# Designing a minibinder for a Blautia producta protein

The target is the transposon-transfer assisting protein from Blautia producta.

Target sequence: MIVNNVEMLNLMCIFNHSGRKVLAEDISASLPYIDDQDMAELMKQTILLLEEMSEEDFAELVFVPAEEEDEPDWEGLI

Starting binder: PSAAEMKAIIEEEMQELREAFAEGAAAGRAEVARAREEGDEKRVEETVKMLVSLFKTYMGEMRILREMKRAL

This is the structural model for those sequences.
């Protein structure tokens, strides 16, 4: 499974991404502090993505801030 | 300035934003880890809110710069 949303990848960069489960747990633990409904929804969707992702796919993620440019990997993997 | 010169300026600004986001995110992650280890829940909350603000600013400013570059 390939992350197909630059927004979600950049969100993952601000949380502890040392492991797939650790990342999902860090996002979940942070949800109570968020009063922006759109932001909370993005965080919830990111948790769901992480829970469905294999460890192998997670290991391939690169946690470098991305910009919304025309990169084939993002568009071609939907 | 020419369209090419304007694109180069925008690209430099985009690179600066990526670097600032990466540095701020790393610093914030480290601060959250320290605050959690110390049991300082208020500092955890404040730092998480700062990180979310950093994320929102980055996404919004990067989108604007990308749109400006595409218009050239």

All structures and binding changes described here come from computer predictions, and none has been measured.

## R18M

Q: Binder R18, in the first helix, forms a salt bridge with target E67. What happens when it becomes methionine?

A: Predicted binding is about the same, so the starting design stays. M18 only grazes target P65 and E67, suggesting that this salt bridge is dispensable.

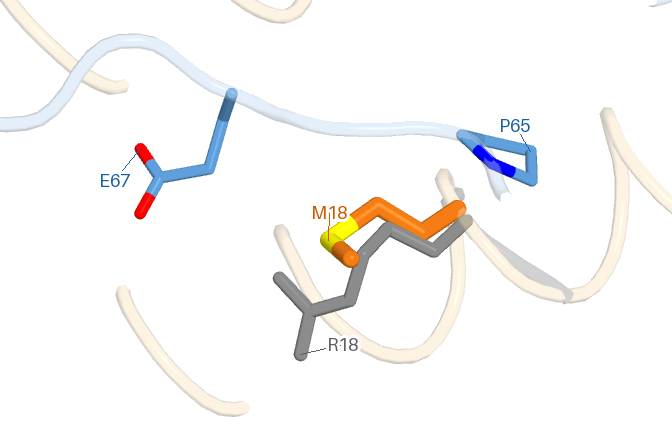
R18M beside target P65 and E67, with the old side chain in gray, the new one in orange and target residues in blue. The close-ups each come from a single predicted structure, whose polar contacts are dashed; the description keeps to bonds found in a majority of the models.

## E41R

Q: In the binder's second helix, E41 hydrogen-bonds to target Y33. What does reversing its charge with arginine do?

A: The variant scores level with the starting design and is set aside. R41 just brushes Y33, so the hydrogen bond seems to contribute little.

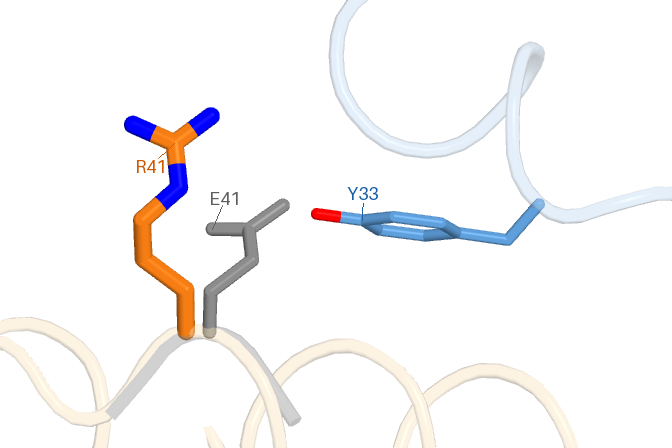
E41R next to target Y33.

## E41T

Q: How does a short, neutral threonine compare with binder E41 and its hydrogen bond to target Y33?

A: Predicted affinity hardly moves, and E41 stays. T41 makes only faint contact with the ring, another sign that neither charge nor reach matters much here.

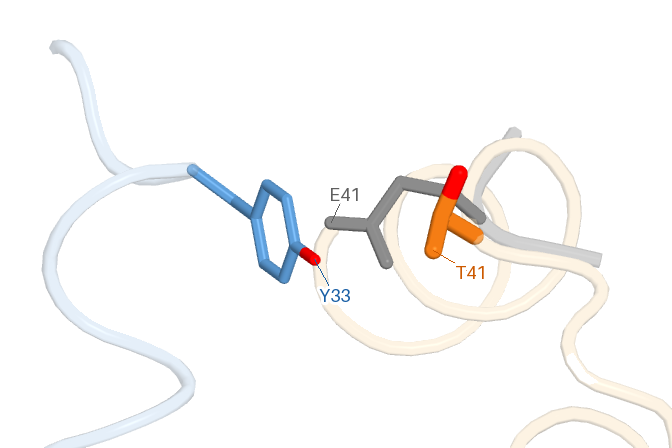
E41T with target Y33.

## E45R

Q: One turn along, binder E45 rests against target Y33. What follows from swapping it for arginine?

A: Neither design comes out ahead in the prediction, so the swap is dropped. R45 also leans on Y33, probably because either side chain can offer its carbon stem to the ring.

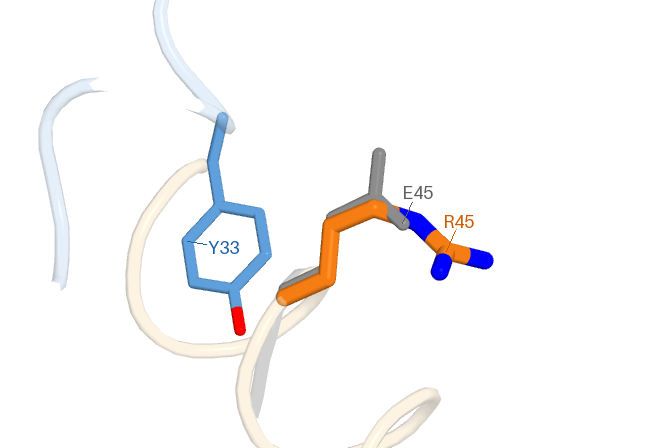
E45R alongside target Y33.

## A22M

Q: Binder A22, in the first helix, touches P65 in a target loop. How does the larger methionine fare?

A: It is predicted to bind about equally well, and alanine stays. M22 still meets P65. Binder Y58 picks up P65 but loses its hydrogen bond to the target A66 backbone, while binder F21 leaves target N10. The extra bulk seems merely to reshuffle contacts.

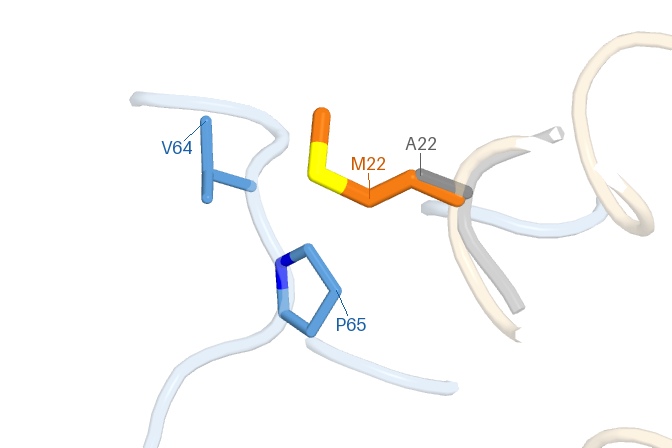
A22M near target V64 and P65.

## V44E

Q: Binder V44, in the second helix, lies against target Y33. What is the effect of glutamate here?

A: The predicted stability of the complex is essentially unchanged, and the swap is not kept. E44 retains the contact and adds a hydrogen bond to Y33, and binder K49 pairs with target D35. Such polar links may gain little where water competes for them.

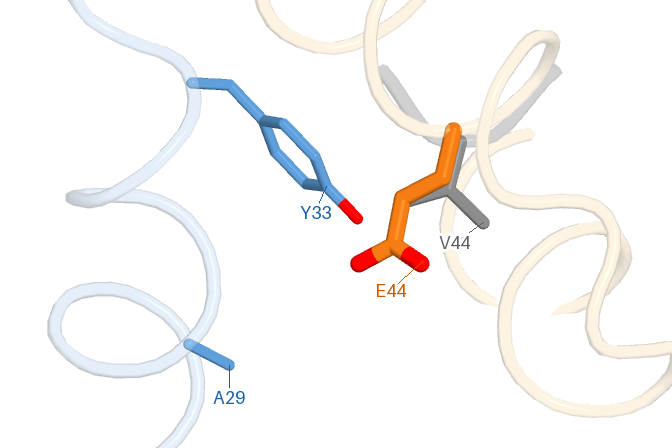
V44E with target A29 and Y33.

## Y58F

Q: Binder Y58, in the second helix, hydrogen-bonds to the backbone of target A66. What happens when phenylalanine removes its hydroxyl?

A: Predicted affinity increases, making Y58F the best design so far. F58 settles against target P65. Target E67 also gains a contact with binder M14 and a salt bridge with binder K69. A nonpolar ring suits proline, and releasing the hydrogen bond may let this loop sit more comfortably along the binder.

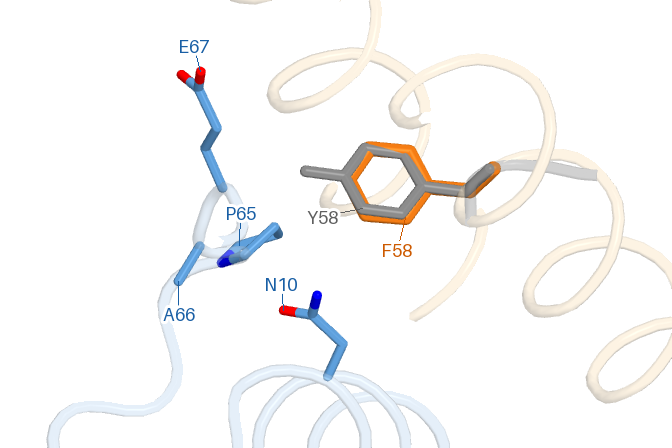
Y58F among target N10, P65, A66 and E67.

## M14L

Q: With Y58F in place, binder M14 in the first helix contacts target E67. What does leucine do there?

A: This variant is predicted to bind better, so Y58F/M14L becomes the best design so far. L14 itself scarcely reaches E67. Elsewhere, binder K49, F58 and M62 gain contacts with target Y33, N10 and E68, respectively, while binder R66 loses a salt bridge to E68. Direct contact does not explain the gain; the less flexible leucine may subtly adjust how the helices sit.

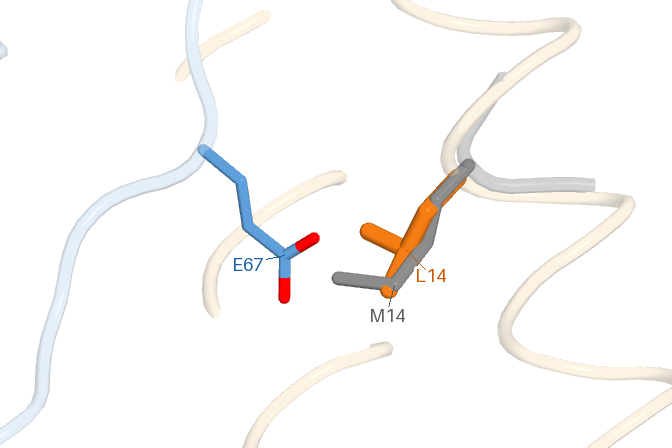
M14L near target E67.

## R63E

Q: Binder R63, in the second helix, forms salt bridges with target E7 and E68. How does glutamate compare?

A: The swap is predicted to destabilize the complex, so R63 stays. E63 finds no lasting partner on the target. Binder R66 regains its bridge to E68 but loses packing against target E67. The likely cost is replacing a complementary positive charge with a negative one beside acidic residues.

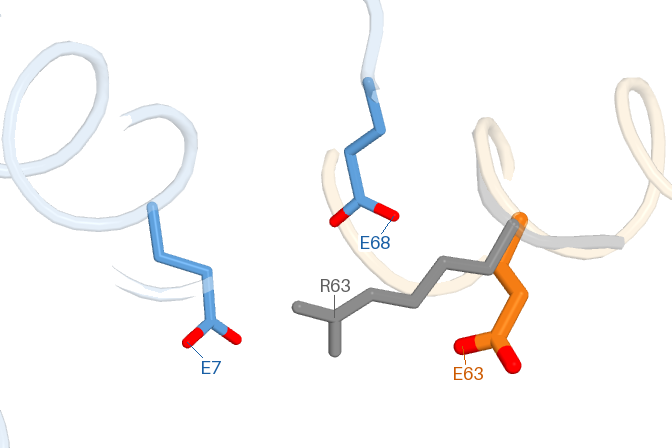
R63E with target E7 and E68.

## L14K

Q: Binder L14 sits at the edge of contact with target E67. What changes with lysine?

A: It scores on a par with the best design so far, which keeps leucine. K14 lies against E67 and forms a salt bridge, but binder R18 loses its own bridge to that residue. Binder E11 also ends up near the like-charged E67, and binder M62 and R66 shed loop contacts. Gains and losses plausibly cancel.

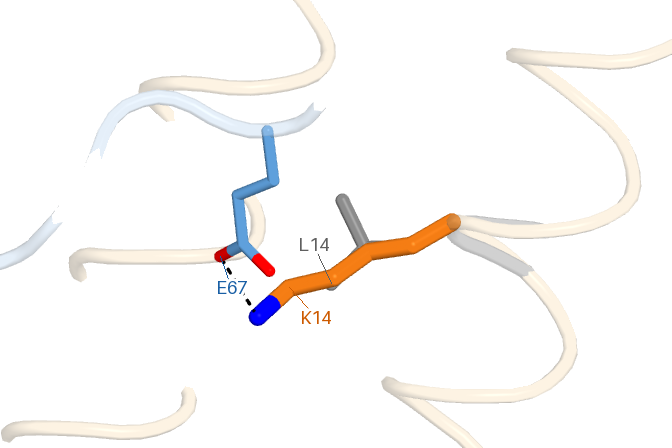
L14K beside target E67.

## F21Y

Q: Binder F21, in the first helix, nestles against target N10, I14 and P65. What does adding a hydroxyl to make tyrosine do?

A: The prediction shows no real change, and F21 is retained. Y21 keeps those contacts and hydrogen-bonds to the N10 backbone, while binder F55 trades target I14 for E7. The ring, common to both residues, probably does the useful work.

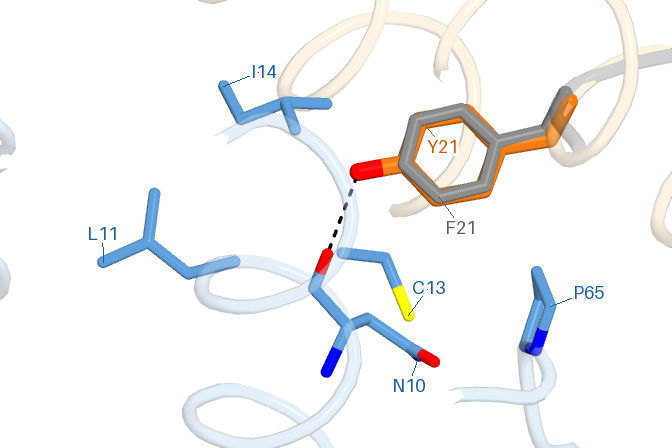
F21Y among target N10, L11, C13, I14 and P65.

## K49E

Q: In the second helix, binder K49 leans on target Y33. What comes of switching it to glutamate?

A: Predicted affinity holds steady, and the swap is left out. E49 has only a glancing contact with Y33, so this part of the interface again appears forgiving.

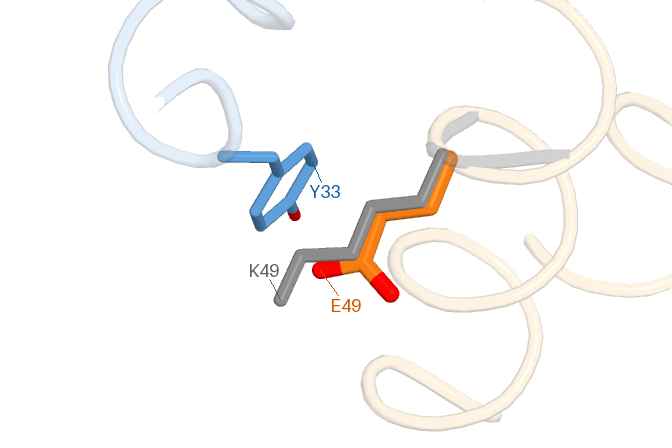
K49E next to target Y33.

## L51F

Q: Binder L51, in the second helix, sits against target I14. How does the bulkier phenylalanine do?

A: It comes out far behind in the prediction, so leucine stays. F51 reaches both I14 and target F15, and some contacts form elsewhere. However, binder K49, V52 and K56 lose their packing against target Y33, I34 and M39, respectively. The ring is probably too large and shifts the helix off its neighboring contacts.

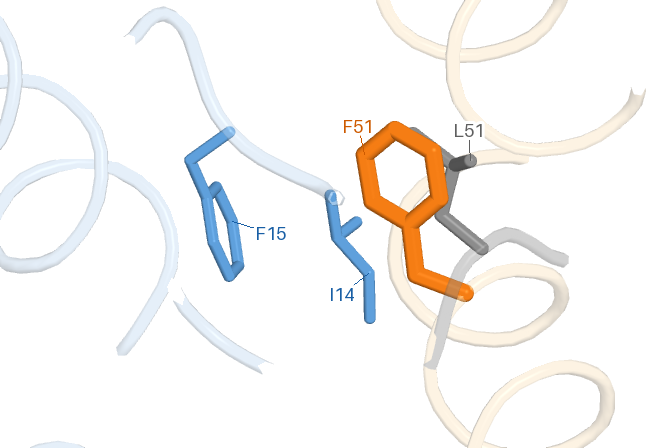
L51F with target I14 and F15.

## M59Q

Q: Binder M59, in the second helix, touches target E7, N10 and E68. What happens with glutamine, which is similar in size but polar?

A: Predicted affinity decreases sharply, and M59 is kept. Q59 still meets E7 and hydrogen-bonds to N10, but no longer rests on E68. Binder M62 also loses E68, and binder R63 loses its bridge to E7. Although its neighbors are polar, this position seems to need a nonpolar side chain that fits between them.

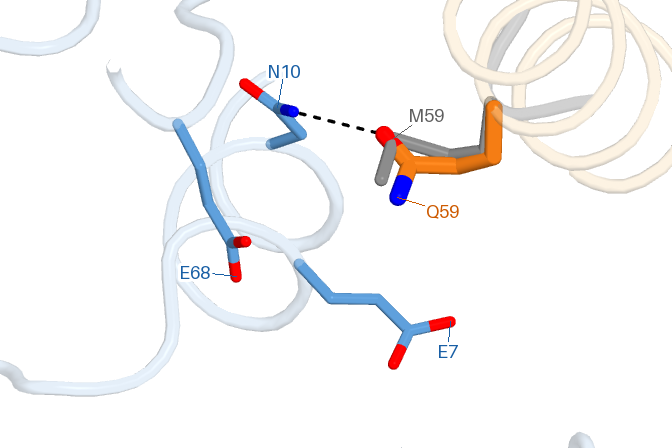
M59Q among target E7, N10 and E68.

## R29M

Q: Binder R29, in the first helix, hydrogen-bonds to the backbone of target C13 and lies along I14, F15 and H17. How does methionine compare?

A: The variant is predicted to bind much worse, so arginine remains. M29 keeps I14 and F15 but loses H17 and the hydrogen bond. Binder R36 gains a hold on target A29, while binder R18, F21 and A22 each lose contacts. Arginine's polar tip likely anchors this helix in a way methionine cannot.

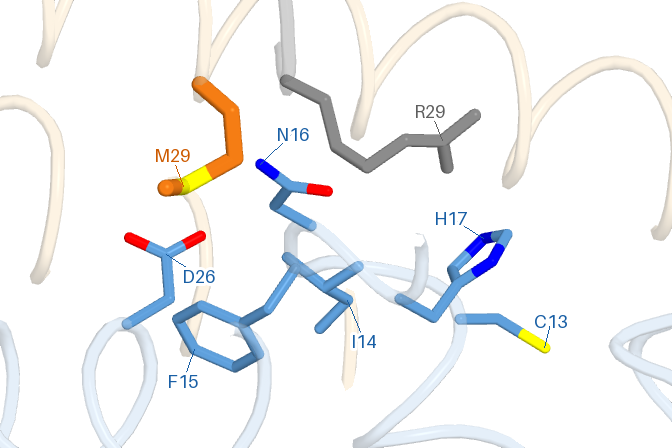
R29M beside target C13, I14, F15, N16, H17 and D26.

## R63D

Q: What happens when aspartate replaces binder R63, the salt-bridge partner of target E7 and E68?

A: This variant scores far below the best design so far and is discarded. D63 puts its negative charge close to E68, and binder F55, F58 and M59 lose contact with target I14, P65 and E68, respectively. As with glutamate, charge mismatch is the likely cause. Aspartate's poor fit in helices may add to the penalty.

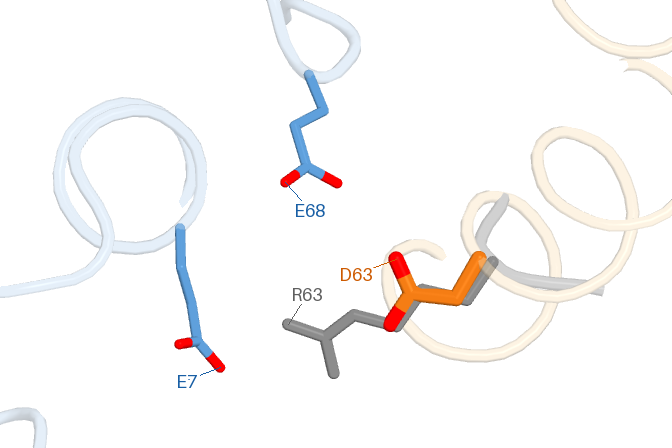
R63D with target E7 and E68.

## E41Y

Q: In the best design so far, binder E41 only skims target Y33. What does tyrosine do in its place?

A: Predicted binding stays much as it was, and the swap is not adopted. Y41 makes no consistent target contact, and binder V44 and V48 slip off target Y33 and S30. Position 41 appears peripheral with every residue tried.

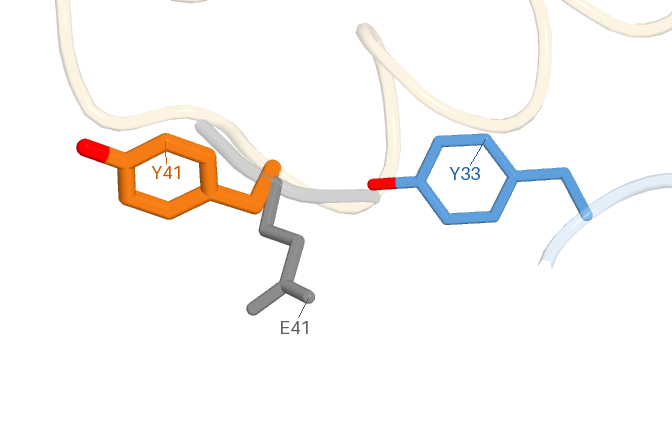
E41Y near target Y33.

## The final design

The best design overall is Y58F/M14L. It is predicted to bind far better than the starting design, and its interface is modelled with confidence.

Final binder: PSAAEMKAIIEEELQELREAFAEGAAAGRAEVARAREEGDEKRVEETVKMLVSLFKTFMGEMRILREMKRAL

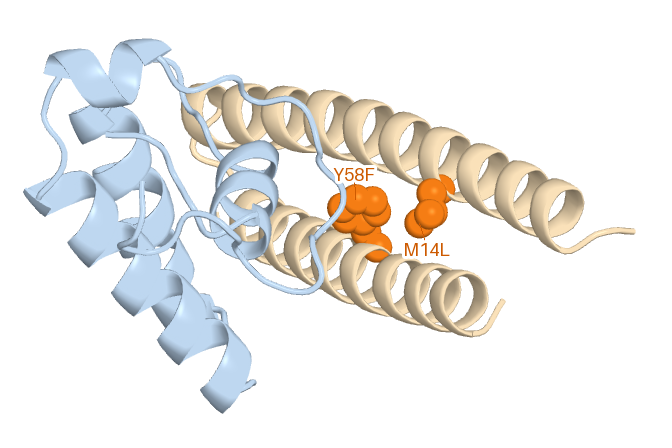
The final complex, with the target in pale blue, the binder in pale orange and the Y58F/M14L side chains as orange spheres.

## What this target wants from a binder

The predictions favor a snug nonpolar center. Binder F21, A25, L51, V52 and F55 cover a patch that includes target L11, I14, I34, M39 and L42, though only positions 21 and 51 were varied. Position 21 accepts either phenylalanine or tyrosine, while position 51 prefers leucine to the larger phenylalanine. Nearby, the predictions favor phenylalanine at binder 58, against target P65, and methionine at 59. Leucine or lysine at binder 14 does better than methionine, for reasons the contacts leave unclear.

Arginine is favored at binder 29, where it bonds to the target C13 backbone, and at 63, between target E7 and E68. Binder positions 41, 44, 45 and 49, around target Y33, tolerate the swaps tried, as do 18 and 22.

The changes to avoid are extra bulk at binder 51, a polar amide at 59, loss of the hydrogen-bonding tip at 29 and negative charge at 63. A new hydrogen bond or salt bridge alone is no guarantee of better predicted binding.